Reading a nanobody interface on UDP-glucose 4-epimerase

The target is a protein designated UDP-glucose 4-epimerase, and the chain used here may represent a single domain. The site of interest consists mostly of loops beside a few strands, and is rich in aromatic residues and glycines.

Target sequence: MKRLSSTPKALEVVTMLEDKFGRLMFYQAGGCCEGTQPQCFEEGGFYLRTGDVCIGQIKDFKFWIDKDLFEYWKFSHFELDVVDGFGPGGFSLETPYGKTFKVNYTLFSPDELDQLEPISRFGED

Starting nanobody sequence: QLQLVESGGGLVQAGGSMRLSCAASRNIENYQMGWHRQAPGKQRELVAKISDVGIYYADSVKGRFTISRDNTKNTVYLQMNSLKVEDTAVYYCAARSFYELEPYWGQGTQVTVSS

Here is the predicted structure of the unmutated complex.
Amino acid sequence: MKRLSSTPKALEVVTMLEDKFGRLMFYQAGGCCEGTQPQCFEEGGFYLRTGDVCIGQIKDFKFWIDKDLFEYWKFSHFELDVVDGFGPGGFSLETPYGKTFKVNYTLFSPDELDQLEPISRFGED
Amino acid sequence: QLQLVESGGGLVQAGGSMRLSCAASRNIENYQMGWHRQAPGKQRELVAKISDVGIYYADSVKGRFTISRDNTKNTVYLQMNSLKVEDTAVYYCAARSFYELEPYWGQGTQVTVSS
Repeated sequence: MKRLSSTPKALEVVTMLEDKFGRLMFYQAGGCCEGTQPQCFEEGGFYLRTGDVCIGQIKDFKFWIDKDLFEYWKFSHFELDVVDGFGPGGFSLETPYGKTFKVNYTLFSPDELDQLEPISRFGED
Repeated sequence: QLQLVESGGGLVQAGGSMRLSCAASRNIENYQMGWHRQAPGKQRELVAKISDVGIYYADSVKGRFTISRDNTKNTVYLQMNSLKVEDTAVYYCAARSFYELEPYWGQGTQVTVSS
């Protein structure tokens, strides 16, 4: 059971960003619930902390979650999605193209929880 | 805290050139440095950025604008050539440490391109 998937729309944007910037990474921080948005950078564009959690990959680009926040999100499946519109600005790579990445969350069932693929942690493997 | 101060804005005729400068209060070697702009009634958009991992330009300015930096002066520049009326905006310098998610922002400098 994978922890991470993407919509076809999000995958198209990721592919376009790969063409323009090369290898990418995703990082999720902030609140545990609604309104939190992942950020997309070039690989190396955010320095991970020891213990930050990789929950999977979009294509072959890792999706990271803040080590302290994973305790809240370990029970949820993440679906990377994208919407039209300009986000809050900053350096997330999709923003100049009128796109905003988001995550659709769904709780795992008890049976799904028992079948989850292992996570990895930065600097611990 | 990193402080950023933009300069070099003003009024210019279409087809003209202008150079913006952004002075940082400390070494910028471990930062992504960028220029954003906000036109009236629009959201702020990234125009160009520079870091050790590369340089990026928005499609609307590619070939006309050049970003550069001088780490010895802690300064980032935006050379704007072949200016168009649609380039009229407040231009903001921004910096993001590779350790942080949130950027630092300058106060902005107005660029007005007249026809």

Residues are numbered sequentially along each chain, not by an antibody scheme. All structures here, and the binding verdicts drawn from them, come from computation rather than measurement.

In the starting model, the binder surrounds target Phe91 with residues from its framework and its three binding loops, CDR1, CDR2 and CDR3. CDR3 also reaches target Phe41, Phe46 and Tyr47. Each round changes the binder and compares the variant with the current lead, the best design so far, which at first is the starting sequence.

Problem, round 1. Were the binder to carry Gly34Asp in CDR1, how would it fare against the current lead?

Solution. Likely far worse, so glycine stays. Binder Gly34 only grazes target Phe91, and the variant cannot be placed reliably on the target. A plausible reason is that aspartate brings bulk and charge into a tight space beside a nonpolar ring.

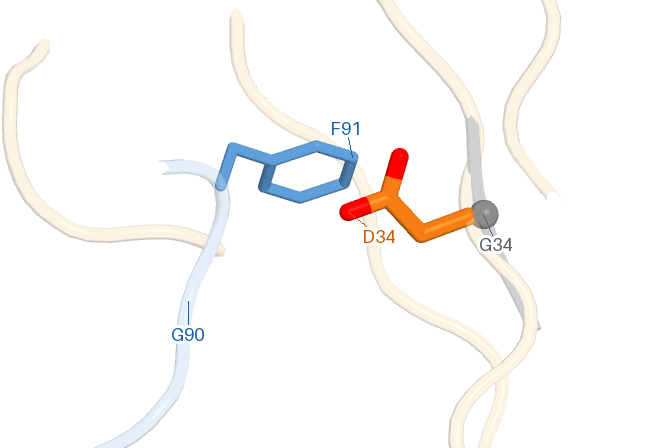
Gly34Asp overlaid on the earlier pose near target Gly90 and Phe91, with the old residue gray, the new one orange and target residues blue. These views use one predicted model apiece and draw its polar contacts as dashes; the discussion ignores those that don't recur across predictions.

Problem, round 2. Does Tyr99Arg/Pro103Thr, in CDR3, gain or lose affinity compared with the current lead?

Solution. It gains predicted affinity and becomes the current lead. Binder Arg99 rests against target Tyr47 as the tyrosine did, while binder Thr103 keeps proline's contact with target Phe91 and adds target Gly90. A salt bridge from binder Asp59 to target Lys20 disappears. Threonine's wider contact may help, but this round alone cannot separate the two changes.

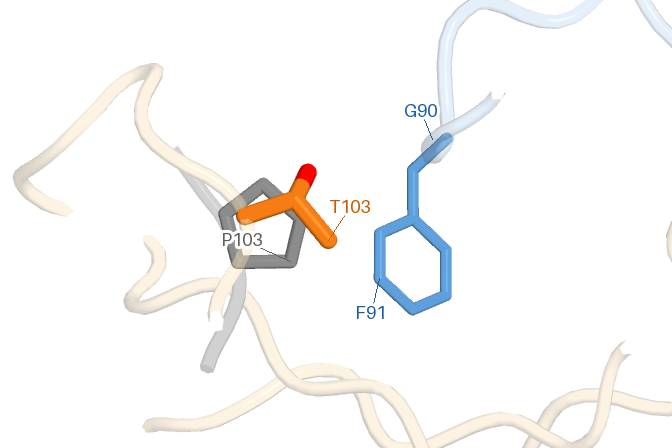
The Pro103Thr change beside target Gly90 and Phe91.

Problem, round 3. Would Met33Trp/Gly34Met, in CDR1, be a gain or a loss for binding?

Solution. A large predicted loss, and neither change is kept. Both original residues lie at the fringe of target Phe91, and enlarging them leaves no dependable model of the complex. Crowding is a reasonable guess, though either change could be responsible.

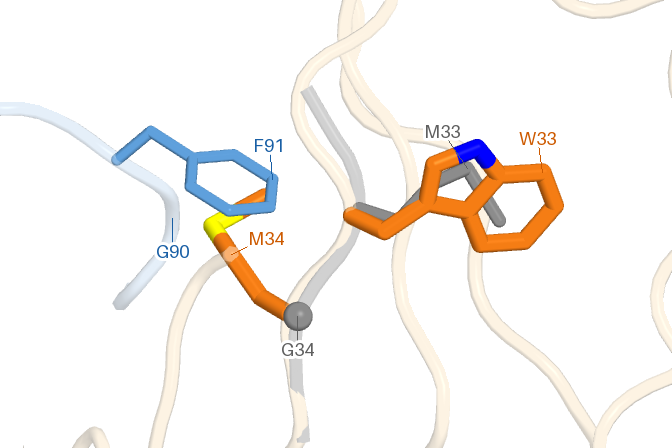
Met33Trp/Gly34Met overlaid on the earlier pose, with target Gly90 and Phe91.

Problem, round 4. Does Thr103Pro weaken or strengthen the association with the target?

Solution. It is predicted to weaken it, so threonine stays. Binder Thr103 lies against target Gly90 and Phe91, whereas with proline back the binding arrangement becomes uncertain. Proline restricts the backbone and lacks an amide hydrogen, so threonine may let CDR3 settle more comfortably here.

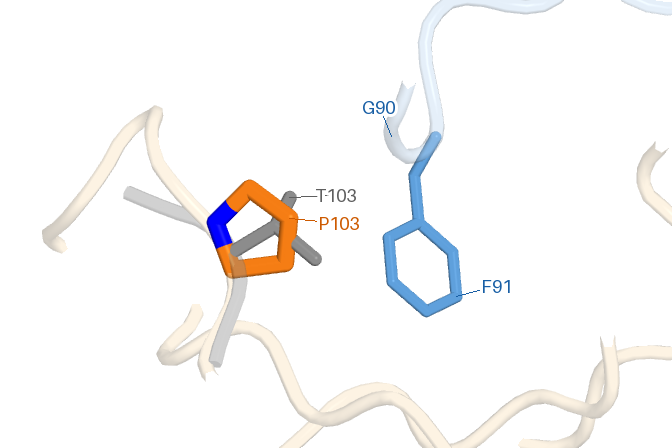
Thr103Pro next to target Gly90 and Phe91.

Problem, round 5. Were the binder to carry Arg99Tyr, how would it compare with the current lead?

Solution. Likely better, and it takes the lead. Binder Tyr99 keeps the contact with target Tyr47 and adds a backbone hydrogen bond to target Arg49, while binder Tyr56 picks up target Pro96. An aromatic ring may be the better partner for target Tyr47. This design differs from the start only by Pro103Thr, which isolates that change as favorable.

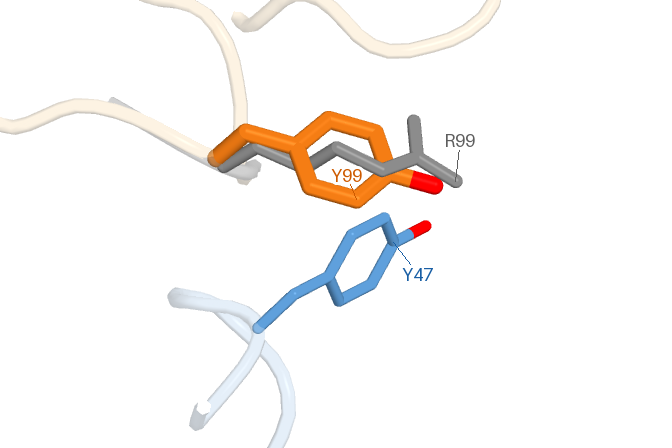
Arg99Tyr beside target Tyr47.

Problem, round 6. Does Phe98Arg, in CDR3, gain or lose affinity?

Solution. It loses a great deal of predicted affinity and is dropped. Binder Phe98 sits against target Gly45 and Tyr47, and its backbone hydrogen bonds with that of Tyr47. The arginine variant has no trustworthy placement. The flat ring probably supports this backbone pairing better than a flexible, charged chain does.

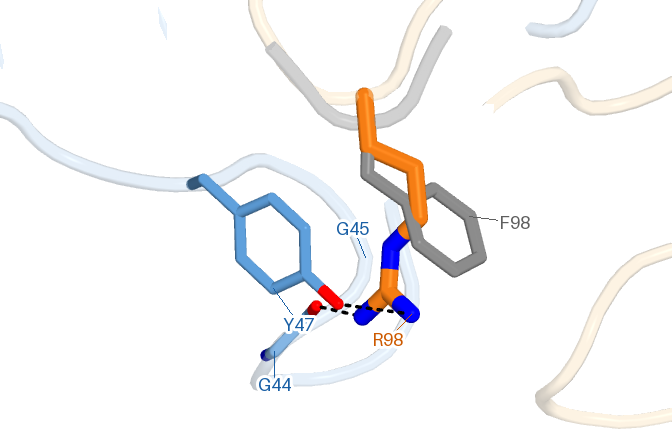
Phe98Arg with target Gly44, Gly45 and Tyr47.

Problem, round 7. Would Val53Leu, in CDR2, be a gain or a loss?

Solution. A predicted gain, and the change is carried forward. Binder Val53 brushes only target Glu42, while the longer leucine skims target Glu42, Glu43, Gly44 and Gly45. Binder Tyr56 also trades its contact with target Pro96 for a hydrogen bond to target Tyr97. Extra reach may explain the benefit, although leucine's contacts remain light.

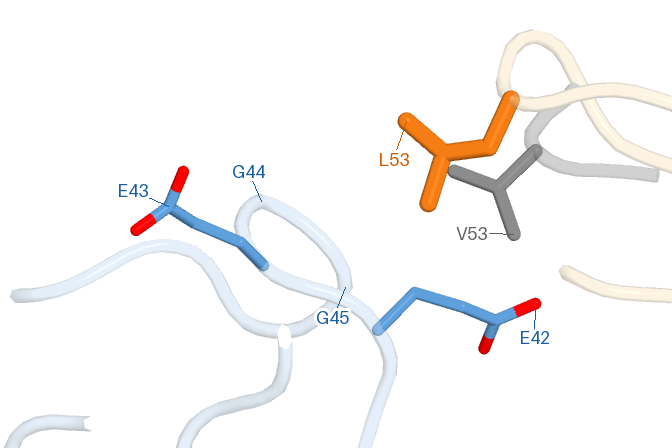
Val53Leu alongside target Glu42, Glu43, Gly44 and Gly45.

Problem, round 8. Does Thr103Met weaken or strengthen the association?

Solution. It weakens it greatly in the prediction, and the current lead stands. Methionine meets target Gly90 and Phe91 just as threonine does, so the contacts do not explain the drop. A long side chain may simply fit this spot less well.

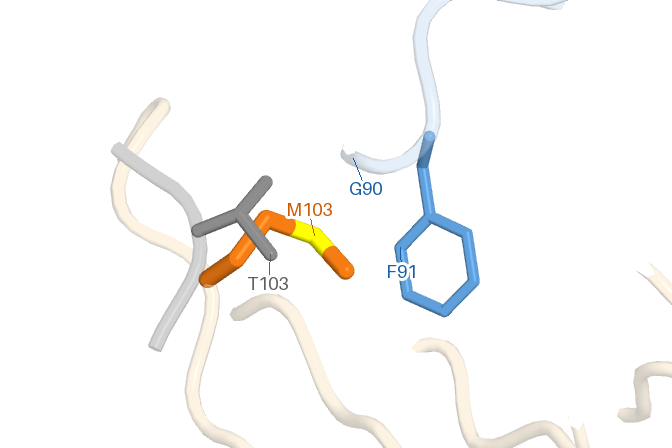
Thr103Met near target Gly90 and Phe91.

Problem, round 9. Were the binder to carry Gln32Trp/Glu100Leu, in CDR1 and CDR3 respectively, how would it fare?

Solution. Likely far worse, so both changes are set aside. Binder Gln32 lies against target Phe91, and binder Glu100 just reaches target Phe46. The variant finds no convincing position on the target. Tryptophan might crowd Phe91, but losing the glutamate could also matter.

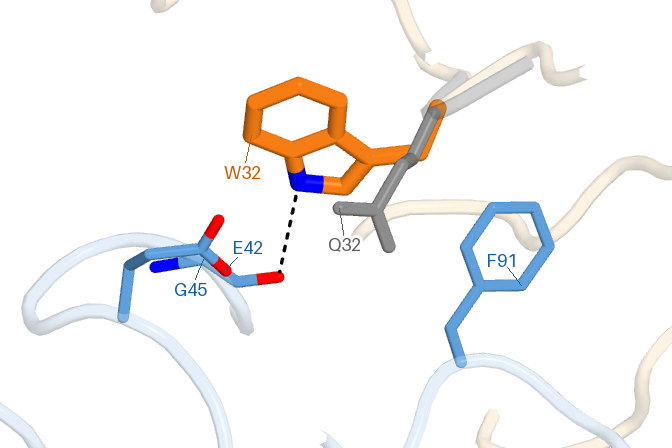
The Gln32Trp change with target Glu42, Gly45 and Phe91.

Problem, round 10. Does Arg96Tyr, in CDR3, gain or lose affinity?

Solution. Its computed affinity falls sharply, and arginine stays. Binder Arg96 does two jobs, lying against target Phe41 and Phe91 and hydrogen bonding to the backbone of target Gly45. With tyrosine, the complex cannot be modelled with confidence. A rigid ring presumably cannot match arginine's combination of a long stem and a polar tip.

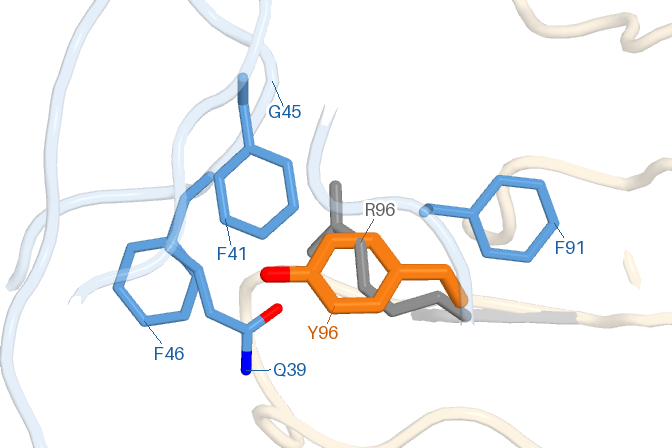
Arg96Tyr overlaid on the earlier pose, with target Gln39, Phe41, Gly45, Phe46 and Phe91.

Problem, round 11. Would Leu53Ser be a gain or a loss?

Solution. A large predicted loss, so leucine remains. Its light contact along target Glu42 through Gly45 shrinks to Glu42 alone. Serine is short and polar, and the result suggests that nonpolar reach matters here more than such faint contacts would imply.

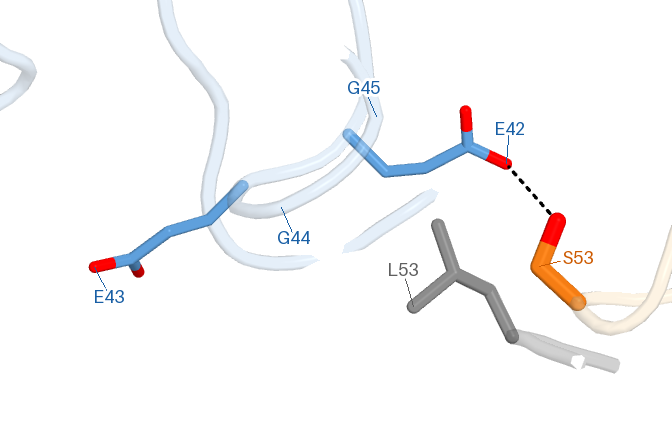
Leu53Ser beside target Glu42 through Gly45.

Problem, round 12. Does Arg96His/Phe98Tyr weaken or strengthen the association?

Solution. It is expected to weaken it severely and is not adopted. The original pair contacts target Phe41, Gly45, Tyr47 and Phe91, while the variant yields no reliable arrangement. Histidine may be too short for arginine's hydrogen bond, and tyrosine's hydroxyl may be hard to accommodate, but their effects cannot be separated.

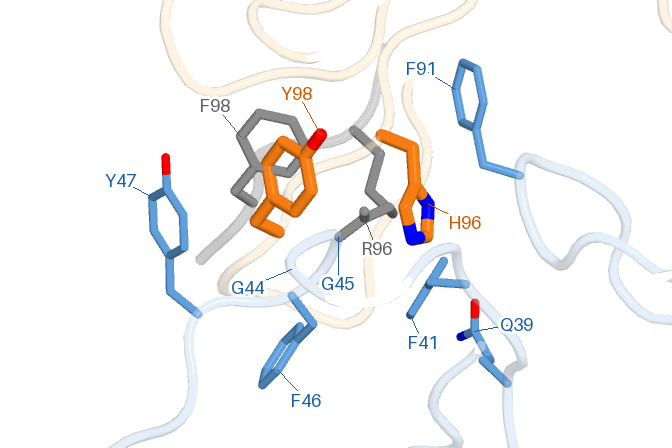
Arg96His/Phe98Tyr overlaid on the earlier pose, with target residues including Phe41, Gly45, Tyr47 and Phe91.

Problem, round 13. Were the binder to carry Tyr99Leu, how would it fare?

Solution. Likely far worse, so tyrosine is retained. Leucine still contacts target Tyr47, but elsewhere binder Tyr56 loses its hydrogen bond to target Tyr97. Since both leucine and arginine trail tyrosine at binder position 99, an aromatic ring seems to offer something that contact alone does not.

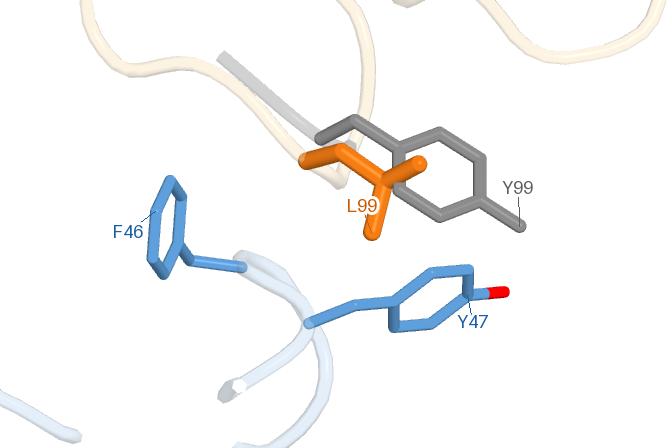
Tyr99Leu with target Phe46 and Tyr47.

Problem, round 14. Does Ala95Met, in CDR3, gain or lose affinity?

Solution. It loses predicted affinity, and alanine stays. Either residue makes only glancing contact with target Phe91, so the interface offers no clear explanation. The larger side chain might disturb the base of the binder's own loop.

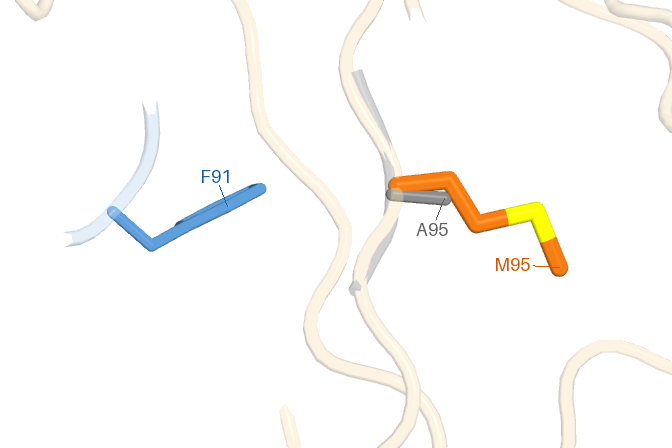
Ala95Met near target Phe91.

Problem, round 15. Would Tyr56Phe/Phe98Arg, in CDR2 and CDR3 respectively, be a gain or a loss?

Solution. A predicted loss, leaving the current lead in place. Without the hydroxyl, binder Phe56 cannot hydrogen bond to target Tyr97, though it rests against target Phe21, Pro96 and Tyr97. Binder Arg98 keeps the packing and backbone pairing with target Tyr47 and adds hydrogen bonds to that residue and to the backbone of target Gly44. However, the old ring's contact with target Gly45 goes, and binder Leu101 loses target Gln39.

New hydrogen bonds evidently do not guarantee improvement. The loss is milder than for Phe98Arg in round 6, but the lead has since acquired Leu53, so Tyr56Phe cannot be credited with the difference.

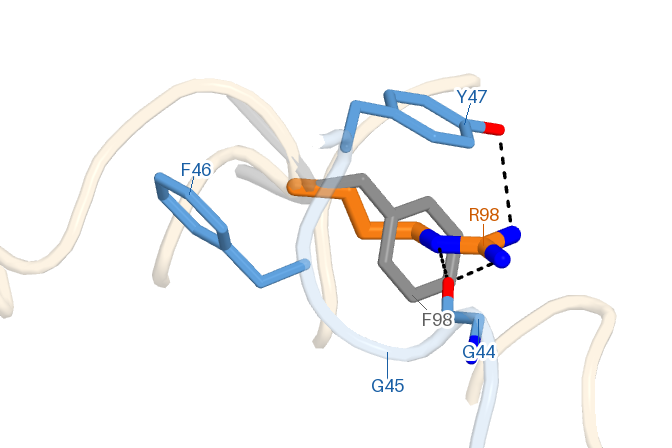
The Phe98Arg change with target Gly44, Gly45, Phe46 and Tyr47.

Problem, round 16. Does Leu101Met, in CDR3, weaken or strengthen the association?

Solution. It weakens the modelled association and is not kept. Binder Leu101 nestles among target Tyr27, Gln39, Phe41 and Phe46. Methionine reaches all of these plus target Ala29, so lost contacts are not the explanation. Branched leucine may match this largely aromatic patch better than a more flexible chain.

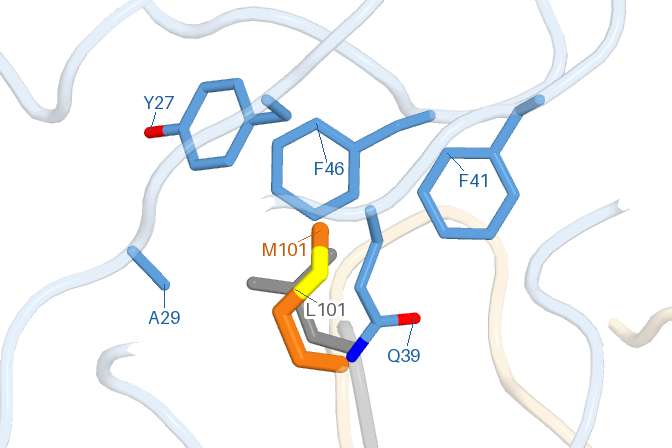
Leu101Met among target Tyr27, Ala29, Gln39, Phe41 and Phe46.

Problem, round 17. Were the binder to carry Leu53Ile, how would it fare?

Solution. Likely worse, and leucine stays. Isoleucine still skims target Glu43, Gly44 and Gly45 but no longer reaches Glu42. The two side chains are equal in size, so the position of the branch probably matters.

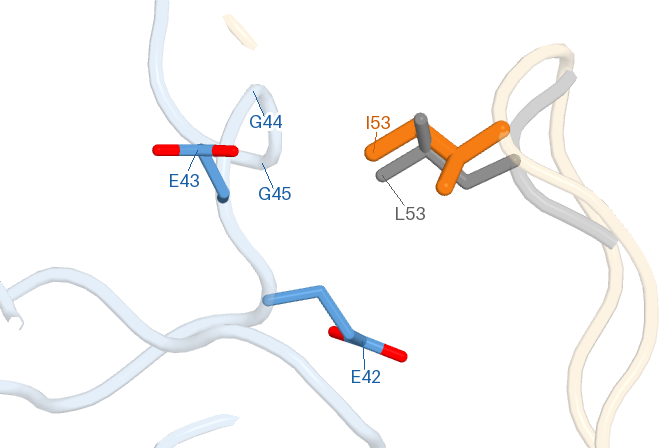
Leu53Ile alongside target Glu42 through Gly45.

The best design overall is the lead from round 7, which carries Val53Leu/Pro103Thr relative to the start. It is predicted to bind far better than the starting nanobody, with moderate confidence in the modelled interface.

Final sequence: QLQLVESGGGLVQAGGSMRLSCAASRNIENYQMGWHRQAPGKQRELVAKISDLGIYYADSVKGRFTISRDNTKNTVYLQMNSLKVEDTAVYYCAARSFYELETYWGQGTQVTVSS

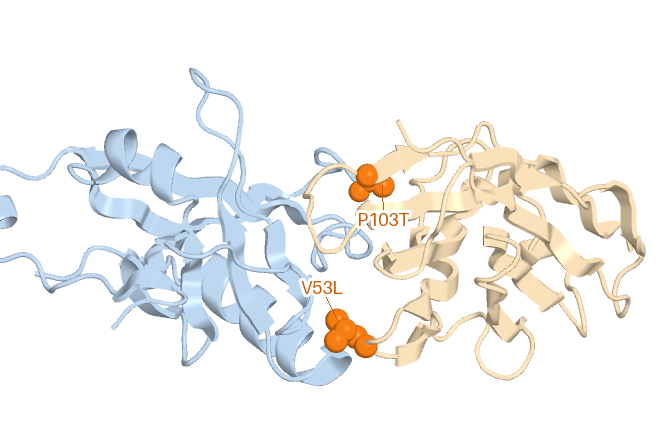
The whole final complex, with the target pale blue, the binder pale orange and the Val53Leu/Pro103Thr side chains as orange spheres.

The predictions favor a binder that encloses target Phe91, here using Gln32, His36, Lys49, Ala94, Arg96 and Thr103. Among the residues tried, binder position 96 does best with arginine, which combines packing with a hydrogen bond to the target backbone, and position 103 with compact threonine. They also favor aromatic binder residues, Phe98 and Tyr99, against target Tyr47, with leucine at binder position 101 in the patch around target Phe41 and at position 53 beside target Glu42 through Gly45. Binder Lys49 forms a salt bridge with target Glu42, and binder Tyr56 a hydrogen bond with target Tyr97, although neither is tested alone.

The same predictions argue against added bulk or charge at binder Gly34, larger side chains at positions 95 and 103, and a short polar residue at position 53. Tryptophan at binder position 32 or 33 also looks risky, on the weaker evidence of paired changes. At this site, a well-matched shape appears to count for more than extra size or extra contacts.